Interviewer: How does a binder grip exposed leucines and a phenylalanine while also satisfying the backbone groups and charges around them? That is the problem posed by this site on the (S)-ureidoglycine aminohydrolase cupin domain-containing protein from Aspergillus niger.

The target sequence: MTFQHYPQAQSKFEIPLRLGNNVYLGDVLSNHETNPGNPFSAGFFKQTKGEPLKDFVYKSDEMKIILEGEVIVTDAEGNKVTGKPGDVFFFPKGKPFTFDTPDYVLAFLVIQRPPLDALKK

The starting nanobody: QVQLVESGGGLVQPGGSLRLSCAASGFTFNDYLMNWYRQVPGQGLEWVTSILYGGSAGYADSVKGRFTVSRDNPKSTVSLQMNSLKPEDTGVYYCMAVTTRRGFELHWGQGTQVTVSS

Designer: Every structure and binding outcome here is computed, not measured. Numbering runs sequentially along each chain, without an antibody scheme. Initially, the binder's CDR3 loop covers target Leu19, Leu25, Leu53, Phe56 and Leu116, while its framework lies against target Pro16 through Arg18.

Interviewer: After Leu52Glu in CDR2, is the binder predicted to bind more or less avidly?

Designer: More avidly, it seems. Leucine has no steady partner, whereas glutamate hydrogen-bonds to target Asn21, suggesting this spot suits a polar group. Binder Gly58, Thr100 and Arg101 also gain contacts, with target Asn21, Val57 and Asp55 respectively. This becomes the running best.

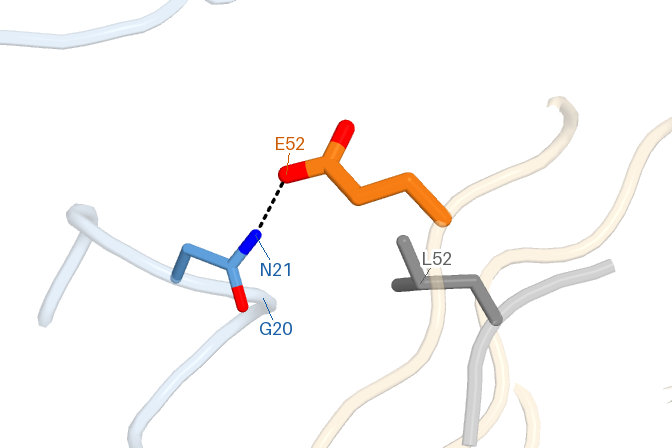
Leu52Glu beside target Gly20 and Asn21, with the old side chain gray, the new one orange and target residues blue. Each close-up shows one of several predicted models, with close polar atoms joined by dashes; the text follows the consensus of the predictions, so the two can differ.

Interviewer: Does Ser50Asp/Phe104Trp make a stronger or weaker binder than the running best?

Designer: A weaker one, by prediction. In CDR2, aspartate loses serine's hydrogen bond to the target's Gly20 backbone. In CDR3, tryptophan reaches target Val23 and Leu53 but gives up Leu116 and a backbone bond to Val57. Either mutation could be responsible, and neither is kept.

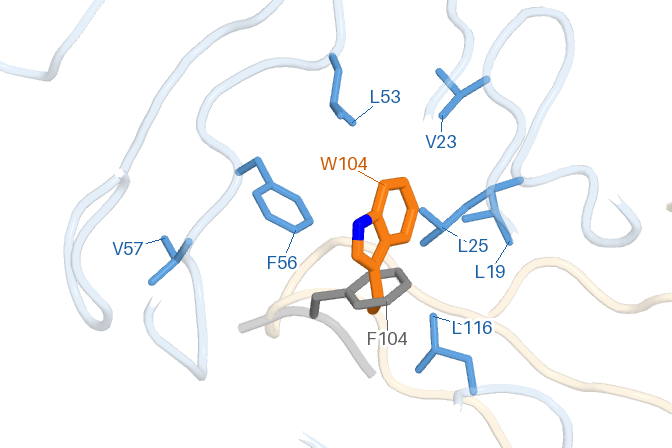
Phe104Trp among target Leu19, Val23, Leu25, Leu53, Phe56, Val57 and Leu116.

Interviewer: Any predicted binding penalty from Glu105Asp in CDR3?

Designer: None, and no bonus either. The shorter acid still forms a salt bridge with target Lys59, so charge may matter more than reach. The recent contacts of binder Gly58, Thr100 and Arg101 disappear without evident cost. Glu105 stays.

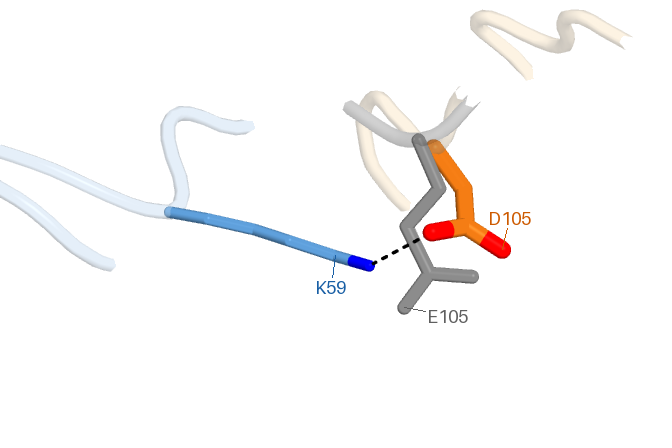
Glu105Asp beside target Lys59.

Interviewer: Does Leu106Tyr in CDR3 raise or lower the expected avidity?

Designer: It lowers it, apparently. Tyrosine keeps leucine's contact with target Leu116, adds Ala118 and hydrogen-bonds to Asp117. However, binder Phe104 loses its backbone bond to target Val57, and binder Trp108 leaves target Leu17. The larger ring may unsettle its neighbors, so leucine remains.

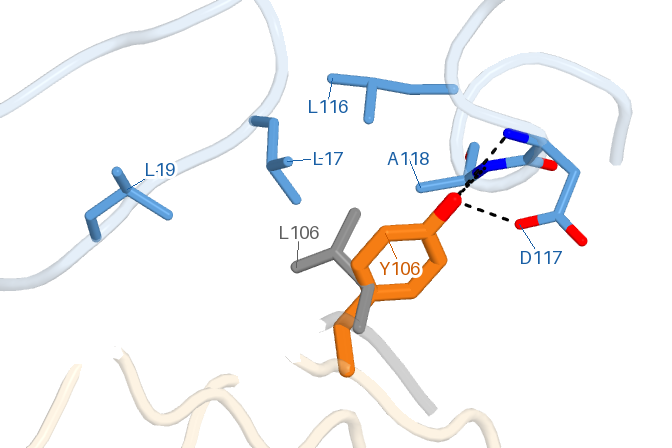
Leu106Tyr with target Leu17, Leu19, Leu116, Asp117 and Ala118.

Interviewer: Which describes Val98Tyr/Phe104Val in the predictions, stronger or weaker?

Designer: Far weaker, and the pair is dropped. Both original CDR3 residues rest against target Leu19. The variant has no reliable placement on the target, so its contacts cannot be read. Crowding at 98 and a gap at 104 are both plausible.

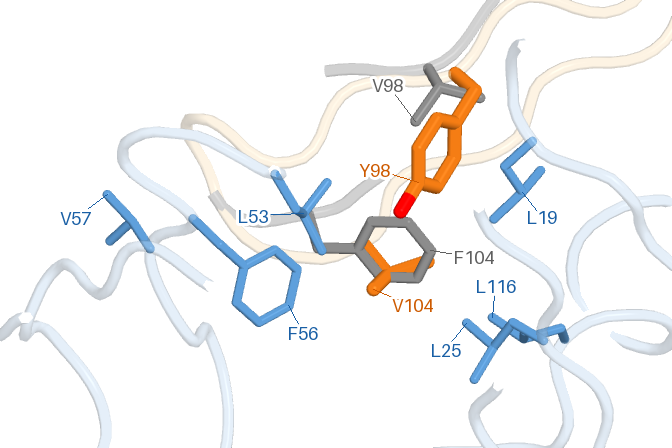
Val98Tyr/Phe104Val with target Leu19, Leu25, Leu53, Phe56, Val57 and Leu116.

Interviewer: Does Arg101Gln in CDR3 carry a binding penalty?

Designer: Yes, a predicted penalty. Arginine lies against target Asp55, while glutamine finds no lasting partner. A positive charge near that acid probably helps, even without steady contact. Arginine stays.

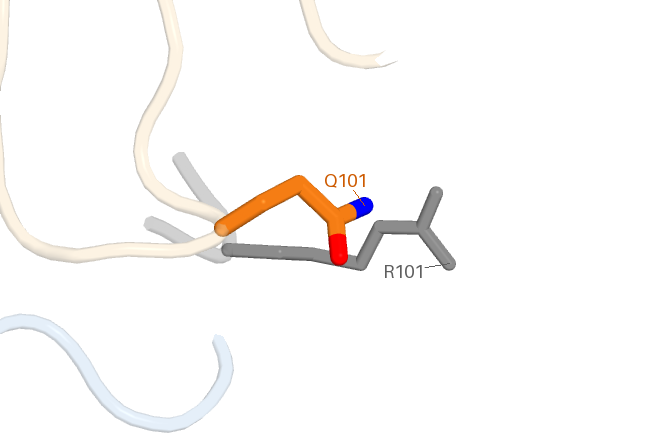
Arg101Gln, with the old binder laid onto the new pose and no target residue close enough to draw.

Interviewer: With Asn35His in CDR1, is modelled binding more or less avid?

Designer: Less avid, it seems. Asparagine only grazes target Arg18 and Gly20, whereas histidine presses against Arg18 and hydrogen-bonds to its backbone. The contacts lost elsewhere also vanished harmlessly with Glu105Asp, so they do not explain this. We keep asparagine.

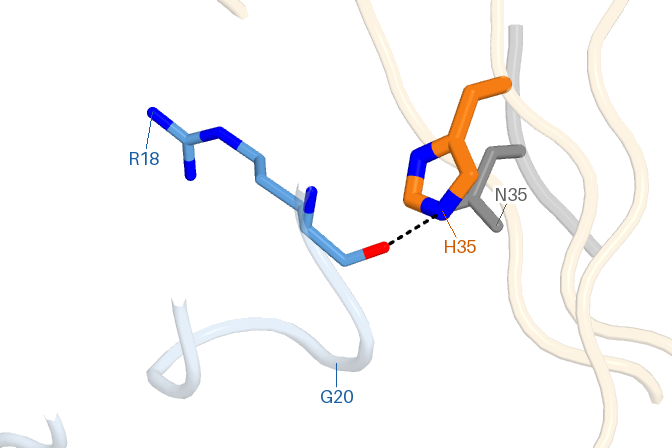
Asn35His beside target Arg18 and Gly20.

Interviewer: Is the Leu33Phe variant, also in CDR1, expected to be stronger or weaker?

Designer: Stronger, in the model. Phenylalanine retains leucine's contacts with target Leu19 and Gly20 and extends to Leu53. Its broad ring probably covers more nonpolar surface. It joins Glu52 in the running best.

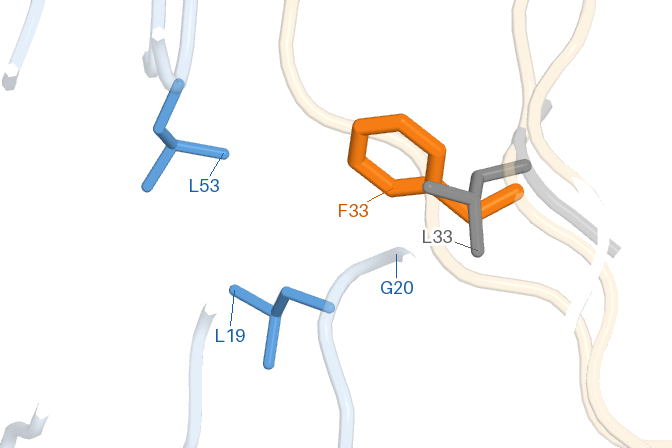
Leu33Phe with target Leu19, Gly20 and Leu53.

Interviewer: Is there a computed penalty for Gly58Ala/Thr99Glu?

Designer: None; it's a predicted bonus. In CDR2, alanine rests against target Asn21, where glycine made a backbone hydrogen bond. Binder Phe33 now touches target Arg18 and Asn21 too. Position 99 in CDR3 has no steady partner before or after, but this step cannot apportion the credit. Both mutations carry forward.

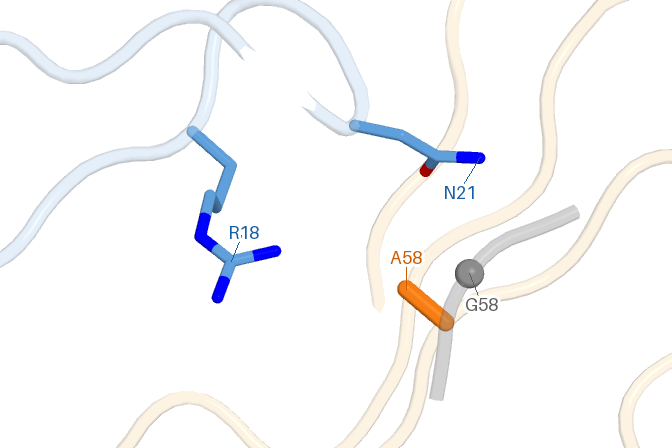
Gly58Ala beside target Arg18 and Asn21.

Interviewer: After Val98Ile, should the binder hold on more or less avidly?

Designer: Much less avidly, the prediction says. Isoleucine keeps target Leu19 and adds Leu17, but binder Phe33 loses target Arg18 and Asn21. Binder Asn35 also loses the bond it now makes to the Arg18 backbone. One extra carbon may be too much for this space, so valine stays.

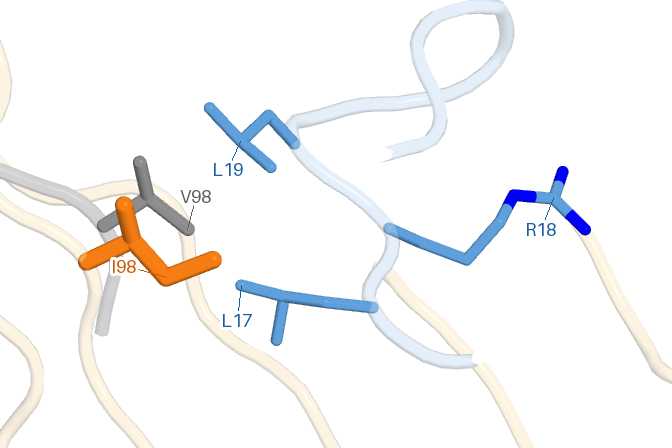
Val98Ile with target Leu17, Arg18 and Leu19.

Interviewer: Stronger or weaker with Phe33Thr/Phe104Asp?

Designer: Far weaker, as computed. Both rings lose their extensive packing: threonine just brushes target Gly20, aspartate just brushes Lys59, and the binder shifts position. Small polar groups probably cannot cover this oily surface, though the two effects are inseparable here. Neither is retained.

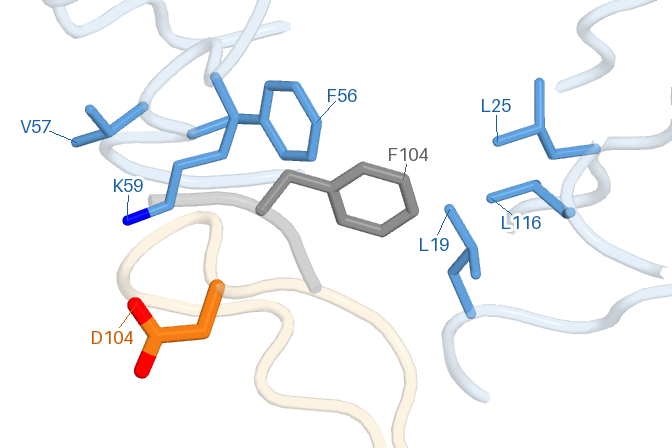
Phe104Asp with target Leu19, Leu25, Phe56, Val57, Lys59 and Leu116.

Interviewer: Any cost to predicted binding from Arg102Ser in CDR3?

Designer: Yes, a large one. Arginine hardly touches target Lys59, and serine hardly touches Val57 and Lys59. But binder Thr100 leaves target Phe56, and binder Arg101 loses what is now a salt bridge to Asp55. Arg102 may support the loop's shape, and it stays.

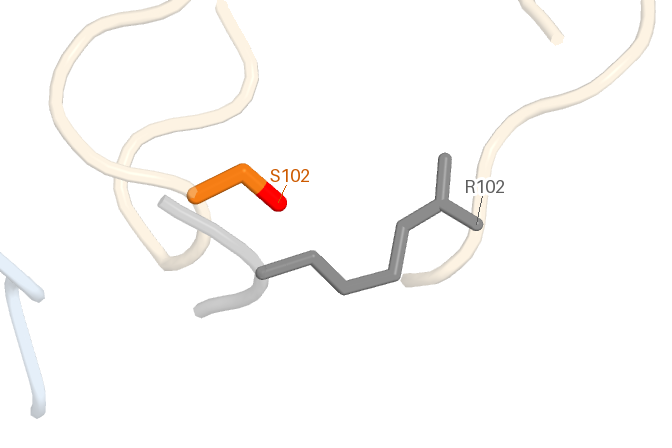
Arg102Ser, with no target residue close enough to draw.

Interviewer: Does Phe33Ile/Phe104Leu make modelled binding more or less avid?

Designer: Much less, it appears. Isoleucine keeps target Leu19 and Gly20 but loses Arg18 and Asn21. Leucine keeps Leu19, Phe56 and Leu116 but loses Leu25 and the Val57 backbone bond. Hydrophobicity alone seems insufficient at one or both positions, so both phenylalanines remain.

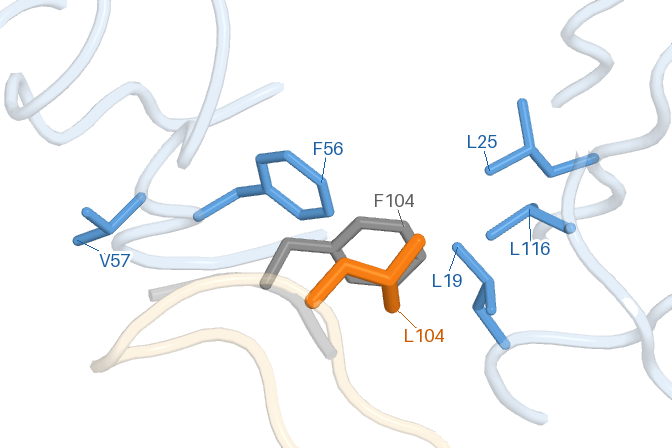
Phe104Leu with target Leu19, Leu25, Phe56, Val57 and Leu116.

Interviewer: Would Asn35Phe be a stronger binder than the running best, or a weaker one?

Designer: A far weaker one, by prediction. The ring lies against target Arg18, Leu19 and Gly20 but forfeits asparagine's bond to the Arg18 backbone. Binder Tyr37 also loses its bond to target Pro16. Since histidine fared poorly even with a hydrogen bond, bulk may be the shared problem. Asparagine stays.

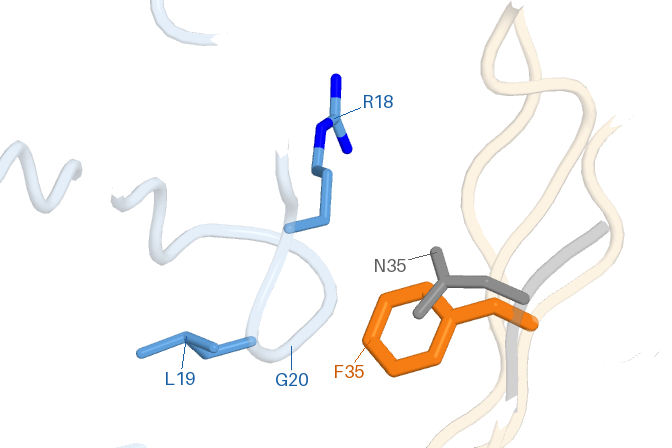
Asn35Phe with target Arg18, Leu19 and Gly20.

Interviewer: Is any binding penalty expected from Ala58Ser?

Designer: None is predicted, and no bonus either. Serine swaps alanine's packing on target Asn21 for a hydrogen bond. Binder Glu52 gains a bond to Asn21 while binder Ser50 loses one, so the changes may cancel. We keep alanine.

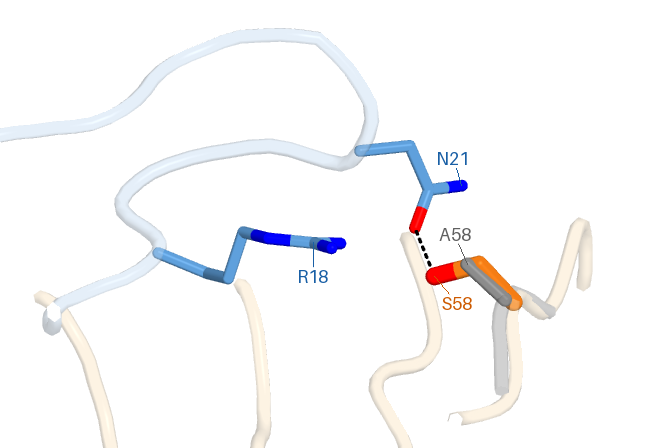
Ala58Ser beside target Arg18 and Asn21.

Interviewer: After Glu52Ser, is binding more or less avid?

Designer: Far less avid in the model, so glutamate remains. By now it lies against target Asn21 and Glu51. Serine hydrogen-bonds to Glu51 but leaves Asn21, and binder Phe33 loses target Arg18, Leu19 and Asn21. Taken with the original leucine, this suggests the position needs both length and polarity.

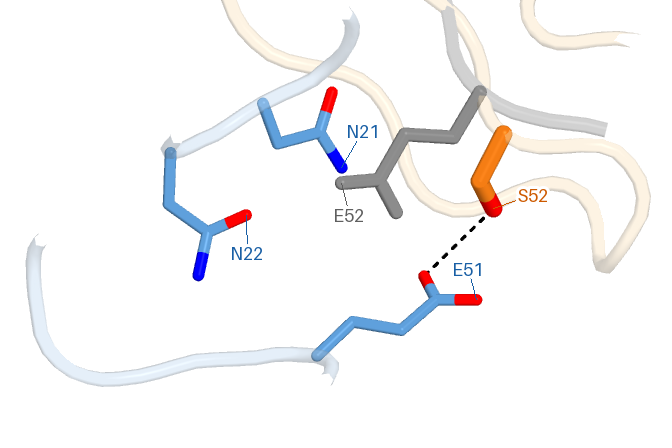
Glu52Ser with target Asn21, Asn22 and Glu51.

Interviewer: Which design comes out best overall?

Designer: Leu33Phe/Leu52Glu/Gly58Ala/Thr99Glu, which has a confidently modelled interface and is predicted to bind far better than the start.

Its sequence: QVQLVESGGGLVQPGGSLRLSCAASGFTFNDYFMNWYRQVPGQGLEWVTSIEYGGSAAYADSVKGRFTVSRDNPKSTVSLQMNSLKPEDTGVYYCMAVETRRGFELHWGQGTQVTVSS

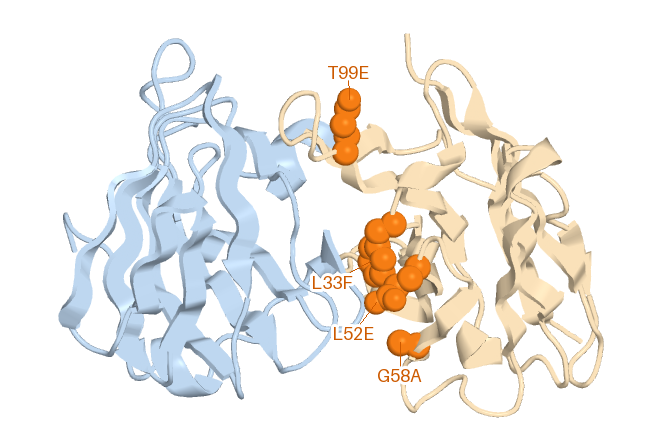
The whole final complex, with the target pale blue, the binder pale orange and side chains that differ from the start as orange spheres.

Interviewer: What does this target want from a binder?

Designer: The predictions favor a closely fitted hydrophobic center around target Leu19, with binder Phe33 and Phe104 and a compact Val98. Phe104 also covers target Leu25, Phe56 and Leu116, although it is never varied alone. Binder Leu106 and Trp108 extend the cover over target Leu116 and Leu17.

Around that center, they favor polar partners. Binder Asn35 and Tyr37 bond to the target's Arg18 backbone, and CDR3 pairs with the Val57 backbone. Near target Asn21, binder position 52 suits a long polar side chain, and 58 accepts alanine or serine. Target Asp55 pairs with binder Arg101 and target Lys59 with either acid at 105, while binder Arg102 seems to help indirectly.

The models argue against extra bulk at binder positions 35, 98 and 106, against shrinking both phenylalanines, and against shortening Glu52 or either CDR3 arginine. Here, a new contact often comes at the expense of those its neighbors already make.